# Fitting a nanobody to a fungal DUF676 protein

The target, a DUF676 domain-containing protein from Serendipita indica: MSKPEIKDYGFKELFPGKEPVVDVVAIHGLDGHRENTWTDGGILWLRHFLPLSLPRARVLTYGYDADTQHETCVSTQNIHRHAQKLAQSLSMNRKDDPRRPIIFIAHDLGGIILKKVYQMNDNSTRC

The starting nanobody: QVQLQESGGGLVQAGGSLRLSCTTSGLTFSINYLSWFRQAPGEEREFVGAIDRRNGNTDYADSVKGRFTISRDNAKNTFYLQMNSLKTEDTAVYYCAALAVRIGPGVNEKLYWGQGTQVTVSS

Predicted structure:
């Protein structure tokens, strides 16, 4: 089975950090009724305000295909697939400095996906 | 209710200085950041600068860095934008803003705006 392609999703760098020593990764949630977890206020927060508290943090957002979550067994499978994609994308994004610490900021489904990534293995040391 | 009131706008000649004030009230959430934005006619609102209330760190847009300074008076719940060496391109409506960020099962952020004060820089 061929791997799905990541075309319109993945990481976007909002703040490069000053000689960065940590990555802050914001993972959006899903709500079919609510358009974006990261509104204008959220983008302004991550781009302009959070760096005041963490000037040496590289700030990223992560987008994923949050297409409809119709519960049941399929919902569990979808969480697993998103967790795999996040882990894979994170490894690729950080390949030049894989040991830089990571702080995750998650909203709703993003938090559940992040939790699954931690459960899948201790191999997050590669990230 | 969170309220922000700007004052100090007006007409000033290029090269001059002006100090804007933002008085805050009703800060019932964890509001850790205070900031200034501006909007010139026909343009989108532009970030000018911000201050972290905990550590006092400030940052500024490149276009104003070295000319503008943010400061605060905690006793009066007021923060300021000192604008020096003003240029005609600094002409805009200036807004103060406060950001509340609540971290719980997820992250919720809300940005509160003042009503704006006009700054006009003539040559």
């Amino acid at each position: 089975m061929s791997k799905p392609e990541i075309k319109d999703y993945g990481f976007k760098e909002l703040f490069p950090g000053k000689e960065p020593v940590v990555d802050v990764v914001a993972i959006h949630g899903l709500d079919g009724h609510r358009e974006n977890t990261w509104t204008d206020g959220g983008i302004l927060w991550l781009r302009h305000f959070l760096p005041l508290s963490l000037p040496r943090a590289r700030v990223l957002t992560y987008g994923y295909d949050a297409d409809t979550q119709h519960e049941t067994c399929v919902s569990t499978q979808n969480i697993h697939r998103h967790a795999q994609k996040l882990a894979q994308s994170l490894s690729m994004n950080r390949k030049d400095d894989p040991r830089r610490p990571i702080i995750f900021i998650a909203h709703d489904l993003g938090g559940i996906i992040l939790k699954k990534v931690y459960q899948m293995n201790d191999n997050s040391t590669r990230c | 209710q969170v309220q922000l009131q700007e004052s100090g706008g007006g007409l000033v000649q290029a090269g001059g200085s002006l100090r804007l004030s933002c008085t805050t009230s009703g800060l019932t959430f964890s509001i850790n950041y205070l900031s200034w934005f501006r909007q010139a006619p026909g343009e989108e609102r532009e970030f000018v600068g911000a201050i972290d209330r905990r550590n006092g760190n400030t940052d500024y847009a490149d276009s104003v860095k070295g000319r503008f300074t943010i400061s605060r008076d905690n006793a009066k719940n007021t923060f300021y934008l000192q604008m020096n060496s003003l240029k005609t391109e600094d002409t805009a409506v200036y807004y103060c803003a406060a950001l509340a960020v609540r971290i719980g099962p997820g992250v919720n952020e809300k940005l509160y705006w003042g009503q704006g004060t006009q700054v006009t820089v003539s040559s």

The site centered on a helical stretch of the target carrying Trp45, His48, Phe49, Leu52 and Ser53. The nanobody's first two binding loops, CDR1 and CDR2, gathered around the last three of these, with framework residues alongside. CDR3 covered target Trp45 and Phe49 and reached both a loop at Gly41 and a strand at Ile105.

Residues are numbered sequentially along each chain, not by an antibody scheme. All structures and binding outcomes here were computed, not measured.

## CDR1, CDR2 and the target helix

Trial 1 changed Tyr33 to Arg in CDR1. The tyrosine lay against target Phe49 and Leu52 and hydrogen-bonded to Ser53. Predicted binding was reduced relative to the starting design, which remained the current lead. The variant could not be placed reliably, but a flexible, charged side chain was probably a poor substitute for a ring on this hydrophobic patch.

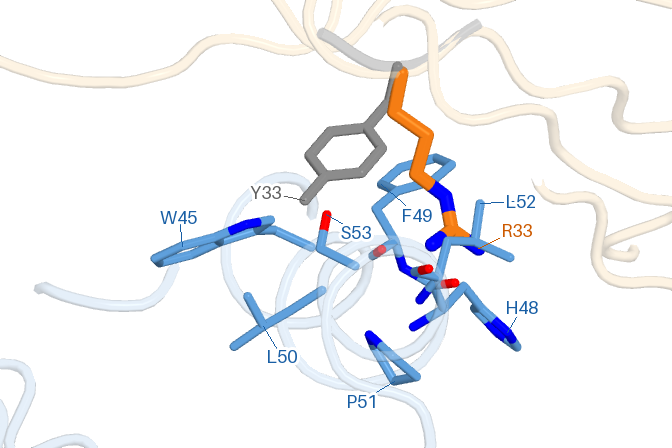
Tyr33 to Arg, overlaid on the earlier pose, with the old side chain gray, the new one orange and target residues including Phe49, Leu52 and Ser53 blue. Dashes in these pictures mark polar contacts in a single prediction; the description keeps to bonds found in a majority of the models.

Trial 2 combined Asn57 to Asp, Leu99 to Phe and Gly106 to Pro. Asn57 hydrogen-bonded to the backbone of target Leu52, Leu99 rested on target Trp45 and Phe49, and Gly106 grazed target Ala106 and Asp108. The set was predicted to be harmful, and it gave no trustworthy pose. A lost hydrogen-bond donor, crowding or a stiffened loop could each have contributed.

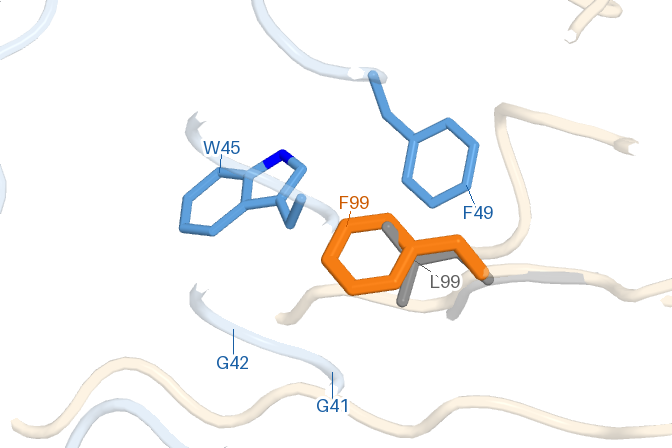
Leu99 to Phe, overlaid on the earlier pose, near target Trp45 and Phe49.

Trial 3 made only Asn57 to Ser, replacing the amide bonded to target Leu52's backbone. This reduced predicted binding. The resulting geometry was uncertain, though serine may have been too short to keep that bond.

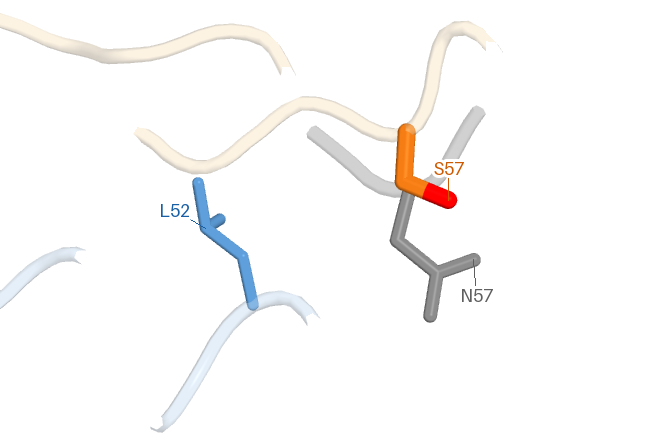
Asn57 to Ser beside target Leu52.

In trial 4, Asp52 to Ser replaced a CDR2 residue that hydrogen-bonded to target Ser53. Predicted binding improved, and the variant became the current lead. The new serine gave up that bond and settled against target Leu52. A small, neutral group may be easier to bury beside a leucine than a carboxylate, which holds water tightly.

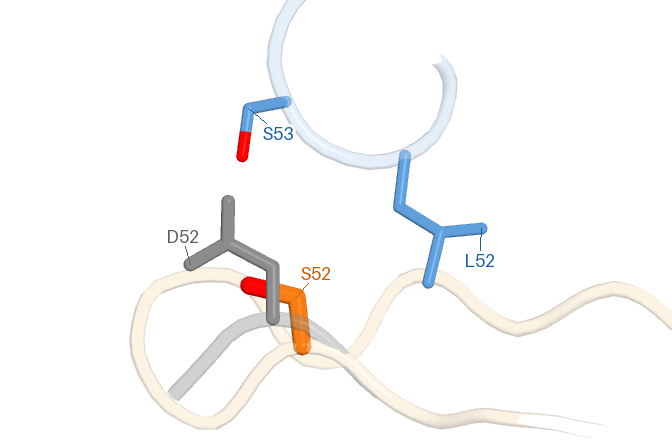
Asp52 to Ser with target Leu52 and Ser53.

Trial 5 changed Tyr33 to Trp, at the contact with target Phe49, Leu52 and Ser53. The mutation was predicted to be very harmful. No dependable pose emerged; perhaps the larger ring did not fit among the side chains then surrounding it.

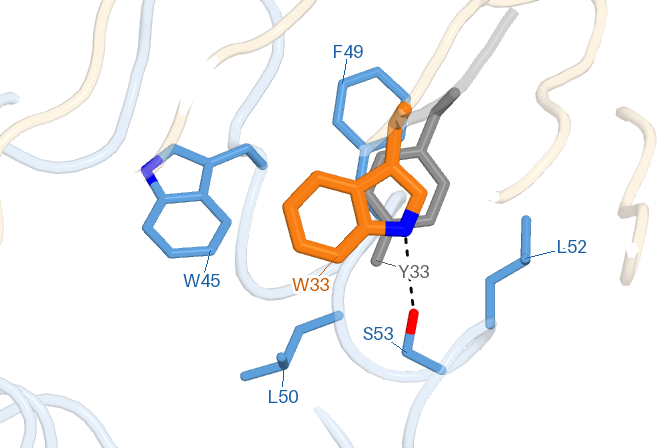
Tyr33 to Trp near target Trp45, Phe49, Leu52 and Ser53.

## CDR3 and the edges of the site

Trial 6 changed Asn108 to Arg, at a CDR3 position that only brushed target His107. Predicted binding was essentially unchanged, and the mutation was not kept. The arginine found no consistent partner, which may explain the lack of effect.

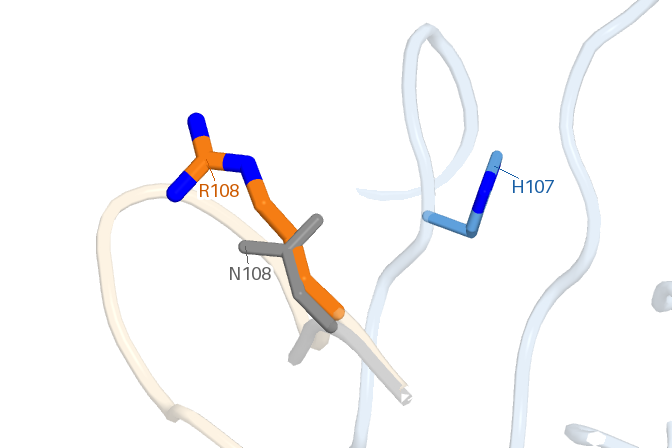
Asn108 to Arg near target His107.

Trial 7 brought together Tyr33 to Trp, Gly106 to Arg and Glu109 to Ala. Tyr33 held its place on the target helix, and Gly106 skimmed target Ala106. Glu109 lay against target Trp38, Gly41 and Gly42, hydrogen-bonding to the backbone of the last. Predicted binding was greatly reduced, and the new contacts could not be read reliably. Given trial 5, the tryptophan was the likeliest cause.

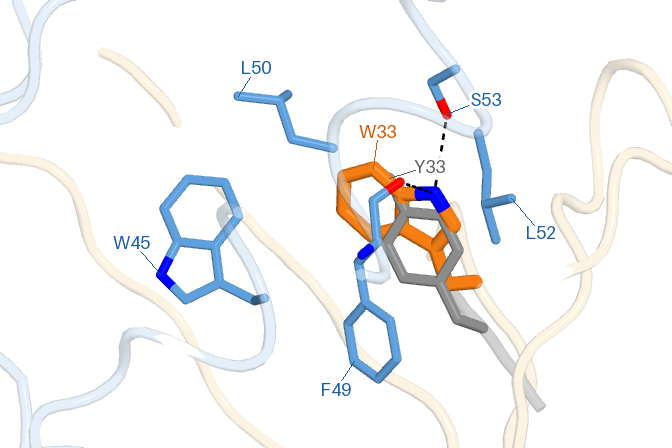
Tyr33 to Trp with target Trp45, Phe49, Leu52 and Ser53.

Trial 8 changed Ile51 to Val in CDR2, where the isoleucine made only glancing contact with target Leu52. The swap was predicted to be harmless but offered no gain, so the current lead stayed. Valine touched just as lightly, suggesting that the missing carbon had contributed little.

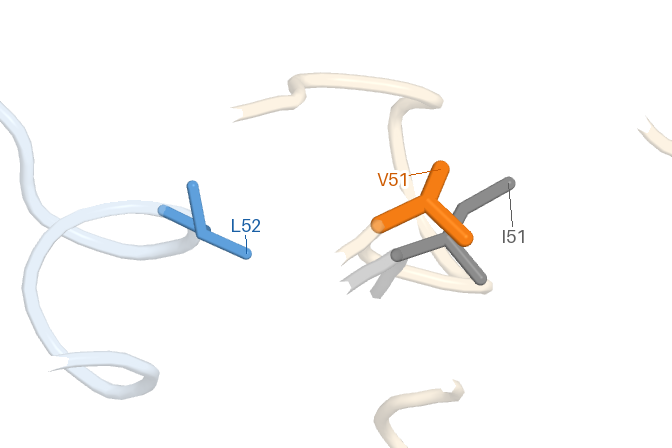
Ile51 to Val beside target Leu52.

Trial 9 combined Gly106 to Arg, Asn108 to Arg and Glu109 to Ala. The first two positions had grazed target Ala106 and His107, respectively, while Glu109 engaged target Trp38, Gly41 and Gly42. The combination was predicted to be helpful, and all three mutations joined Ser52 in the current lead.

Arg106 lay against target His107 and formed a salt bridge with target Asp108. Ala109 met target Trp45, while Arg108 had no stable partner. Binder Phe37 moved from target Leu44 to Ile43, and binder Leu111 gained contact with Ile43 and a backbone hydrogen bond to target Asp40. Both the charge pairing and the repacking plausibly helped, though neither was isolated.

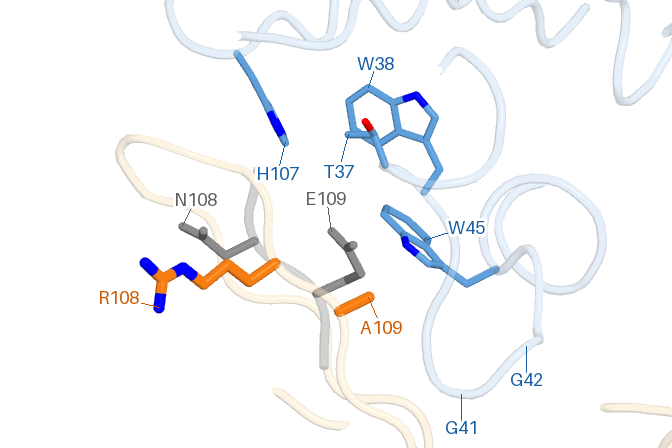
Glu109 to Ala and Asn108 to Arg, with target Trp38, Gly41, Gly42, Trp45 and His107.

Trial 10 made Asn55 to Ile, Arg106 to Asn and Val107 to Gln. Asn55 hydrogen-bonded to target Leu52's backbone, and Arg106 held the salt bridge. Val107 nestled against target Trp45 and Ile105, with a backbone hydrogen bond to His107. Predicted binding was sharply reduced, with no credible pose. Removing a hydrogen-bonding group, a charge and a hydrophobic side chain together was probably too costly.

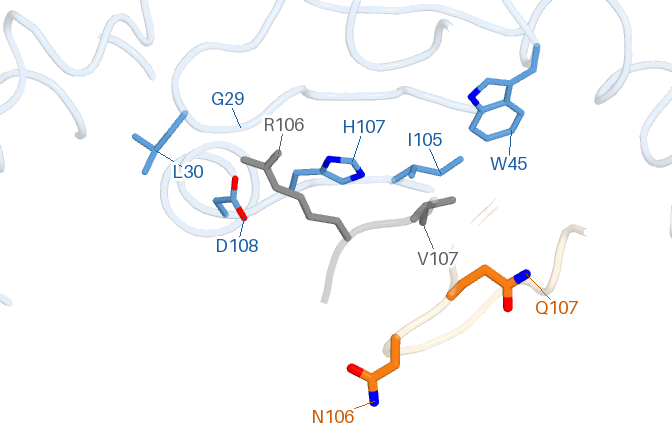
Val107 to Gln and Arg106 to Asn, overlaid on the earlier pose, near target Trp45, Ile105, His107 and Asp108.

Trial 11 introduced Asn55 to Ser, Val101 to Ala and Leu111 to Met. Asn55 bonded to target Leu52, Val101 touched target Trp45, and Leu111 contacted target Asp40, Ile43 and Phe49. These mutations were predicted to be harmful. Ala101 still reached Trp45, but Ser55 hardly met Leu52 and Met111 kept only Phe49. The nanobody also shifted, and its Arg106 lost target His107 and Asp108, so some of the cost may have arisen away from the mutated sites.

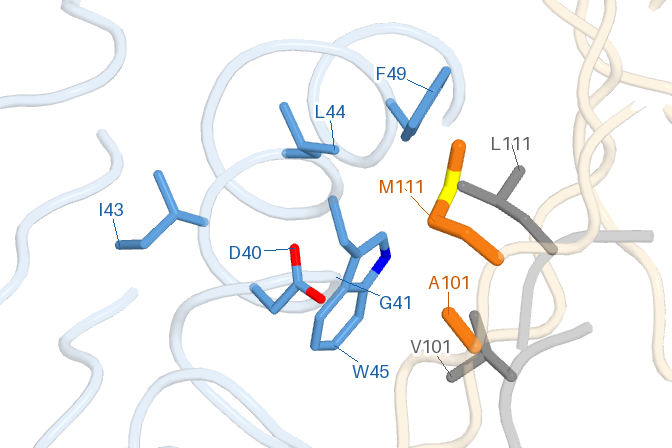
Leu111 to Met and Val101 to Ala, with target Asp40, Ile43, Trp45 and Phe49.

Trial 12 changed Ala100 to Arg, at a CDR3 position with no persistent target contact. Predicted binding improved, and Arg100 entered the current lead. The arginine had no regular partner on the target either, and binder Val101 lost its contact with target Trp45. The contacts did not explain this gain.

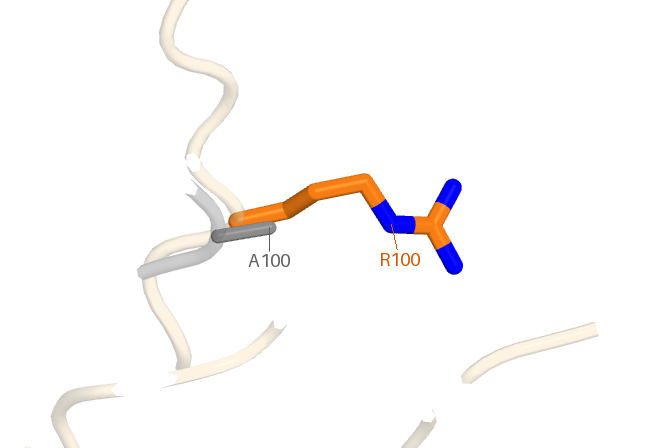
Ala100 to Arg, with no target residue close enough to be drawn.

## Around target Phe49 and Leu52

Trial 13 applied Tyr33 to Trp to the updated lead, in which the tyrosine still contacted target Phe49, Leu52 and Ser53. Predicted binding was greatly reduced. Yet the tryptophan touched all three plus target Leu50, and hydrogen-bonded to Ser53 and the Phe49 backbone. Elsewhere, binder Val101 regained target Trp45, but binder Ala50 lost target Leu52 and binder Trp113 lost target Ile43. The ring may have won local contacts at the expense of the overall fit.

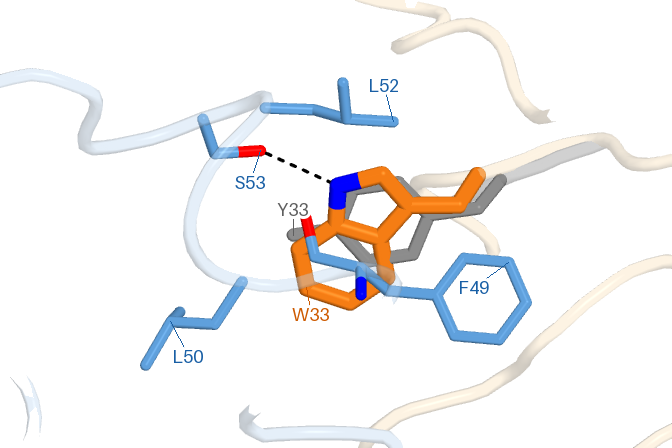
Tyr33 to Trp with target Phe49, Leu50, Leu52 and Ser53.

Trial 14 combined Ser30 to Leu, Tyr33 to Trp and Ser52 to Asp. Ser30 had no lasting target contact, Tyr33 sat on the helix, and Ser52 touched target Leu52. The trio was predicted to be harmful. The new leucine found no partner, Trp33 covered target Phe49, Leu50, Leu52 and Ser53, and Asp52 recovered its bond to Ser53. Despite some gains elsewhere, binder Phe37 lost Phe49, and binder Ala50 and Asp59 lost Leu52, which may reflect poorer seating.

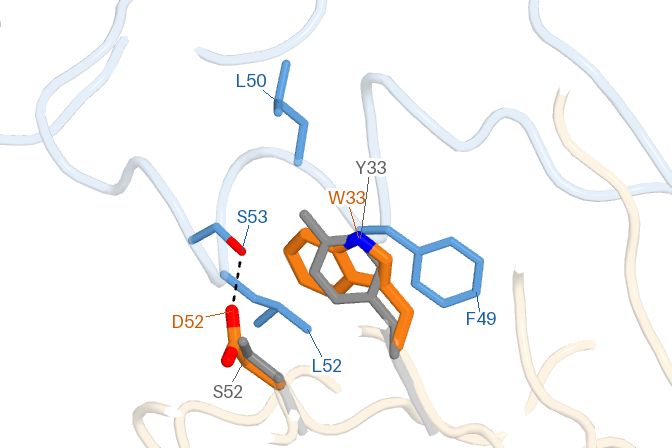
Tyr33 to Trp and Ser52 to Asp, beside target Phe49, Leu52 and Ser53.

Trial 15 made Tyr33 to Leu, Ala50 to Lys and Pro105 to Gln. Tyr33 and Ala50 both rested on target Phe49 and Leu52, while Pro105 skimmed target His107 and Asp108. The predicted harm was large, and the pose was unresolved. A lysine in a snug hydrophobic spot was one plausible cause, and the loss of the aromatic ring another.

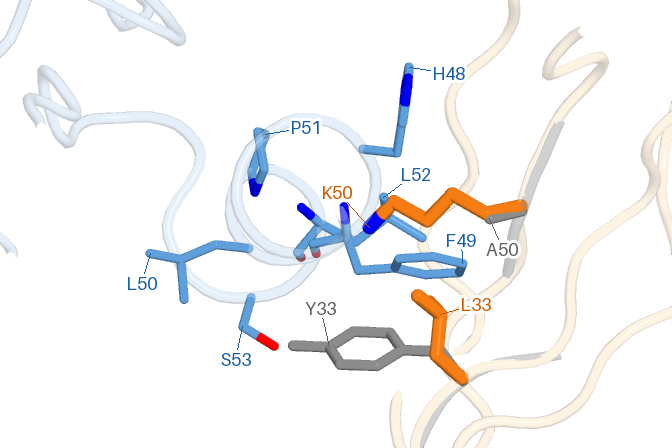
Tyr33 to Leu and Ala50 to Lys, overlaid on the earlier pose, near target His48, Phe49, Leu52 and Ser53.

Trial 16 grouped Tyr33 to Leu with Asn55 to Ile and Asn57 to Ser. Tyr33 hydrogen-bonded to target Ser53 and Asn57 to target Leu52's backbone, while Asn55 now only brushed those two residues. Predicted binding was much reduced. There was no reliable structure to inspect, but the mutations probably stripped away hydrogen bonds that positioned the loops on the helix.

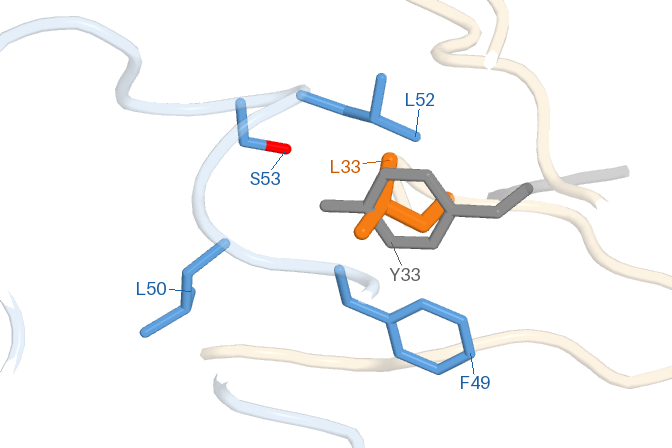
Tyr33 to Leu with target Phe49, Leu50, Leu52 and Ser53.

Trial 17 changed only Tyr33 to Lys, replacing the ring on target Phe49 and Leu52. This was predicted to be very harmful and left the placement uncertain. As with arginine, a charged chain seemed unable to stand in for a flat aromatic surface.

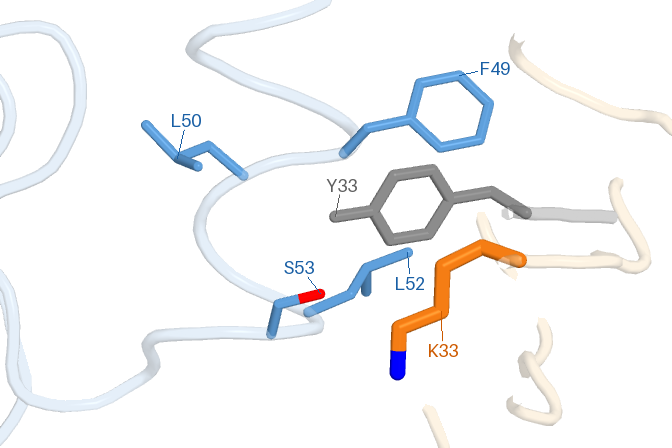
Tyr33 to Lys near target Phe49, Leu52 and Ser53.

Trial 18 combined Tyr33 to Trp, Leu34 to Tyr and Leu99 to Ala. Tyr33 held its usual helix contacts, Leu34 had no consistent target partner, and Leu99 lay on target Trp45 and Phe49. Predicted binding improved, making this the current lead.

Trp33 now reached target Trp45 as well as Phe49 and Leu52, and hydrogen-bonded to Ser53 and the Phe49 backbone. Ala99 kept only Phe49, Tyr34 had no steady partner, and binder Ala109 gained a backbone hydrogen bond to target Asp40. Shrinking residue 99 probably made room for the tryptophan, which had been harmful whenever leucine occupied that position. An indirect effect of Tyr34 could not be excluded.

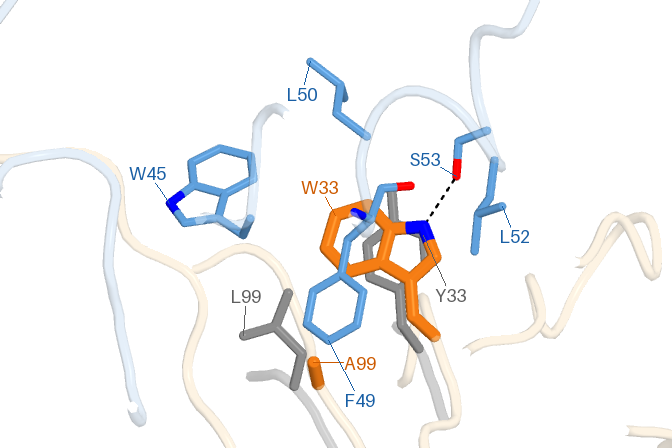
Tyr33 to Trp and Leu99 to Ala, with target Trp45, Phe49, Leu52 and Ser53.

## The whole interface

The best design overall came from trial 18: QVQLQESGGGLVQAGGSLRLSCTTSGLTFSINWYSWFRQAPGEEREFVGAISRRNGNTDYADSVKGRFTISRDNAKNTFYLQMNSLKTEDTAVYYCAAARVRIGPRVRAKLYWGQGTQVTVSS

It carried Tyr33 to Trp, Leu34 to Tyr, Asp52 to Ser, Leu99 to Ala, Ala100 to Arg, Gly106 to Arg, Asn108 to Arg and Glu109 to Ala. Predicted binding was greatly improved over the start, with moderate confidence in the modelled interface.

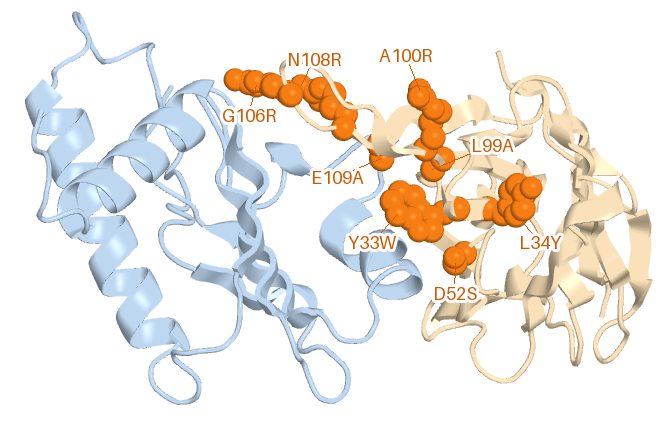
The final complex, with the target pale blue, the binder pale orange and side chains that differ from the start as orange spheres.

On the helix, the predictions favor an aromatic residue at binder position 33 that covers target Phe49 and Leu52 and hydrogen-bonds to Ser53. Tyrosine served, while tryptophan was favored only alongside Ala99 and Tyr34. Nearby, they favor a small, neutral residue at binder position 52 and asparagines at 55 and 57 to reach target Leu52's backbone.

In CDR3, the favored pattern is hydrophobic packing bordered by positive charge. Binder Val107, Ala109 and Leu111 together covered target Ile43, Trp45, Phe49 and Ile105, with framework Phe37 and Phe47 also on Ile43. Binder Arg106 paired with target Asp108, and binder Arg108, harmless on its own, ended up paired with target Asp40. Arg100 was favored without an evident contact.

The predictions argue against positive charge at binder position 33, serine at 57, and tryptophan at 33 while 34 and 99 remain leucine. Lysine at 50 and glutamine at 107 also look risky, although both were tried only in combination.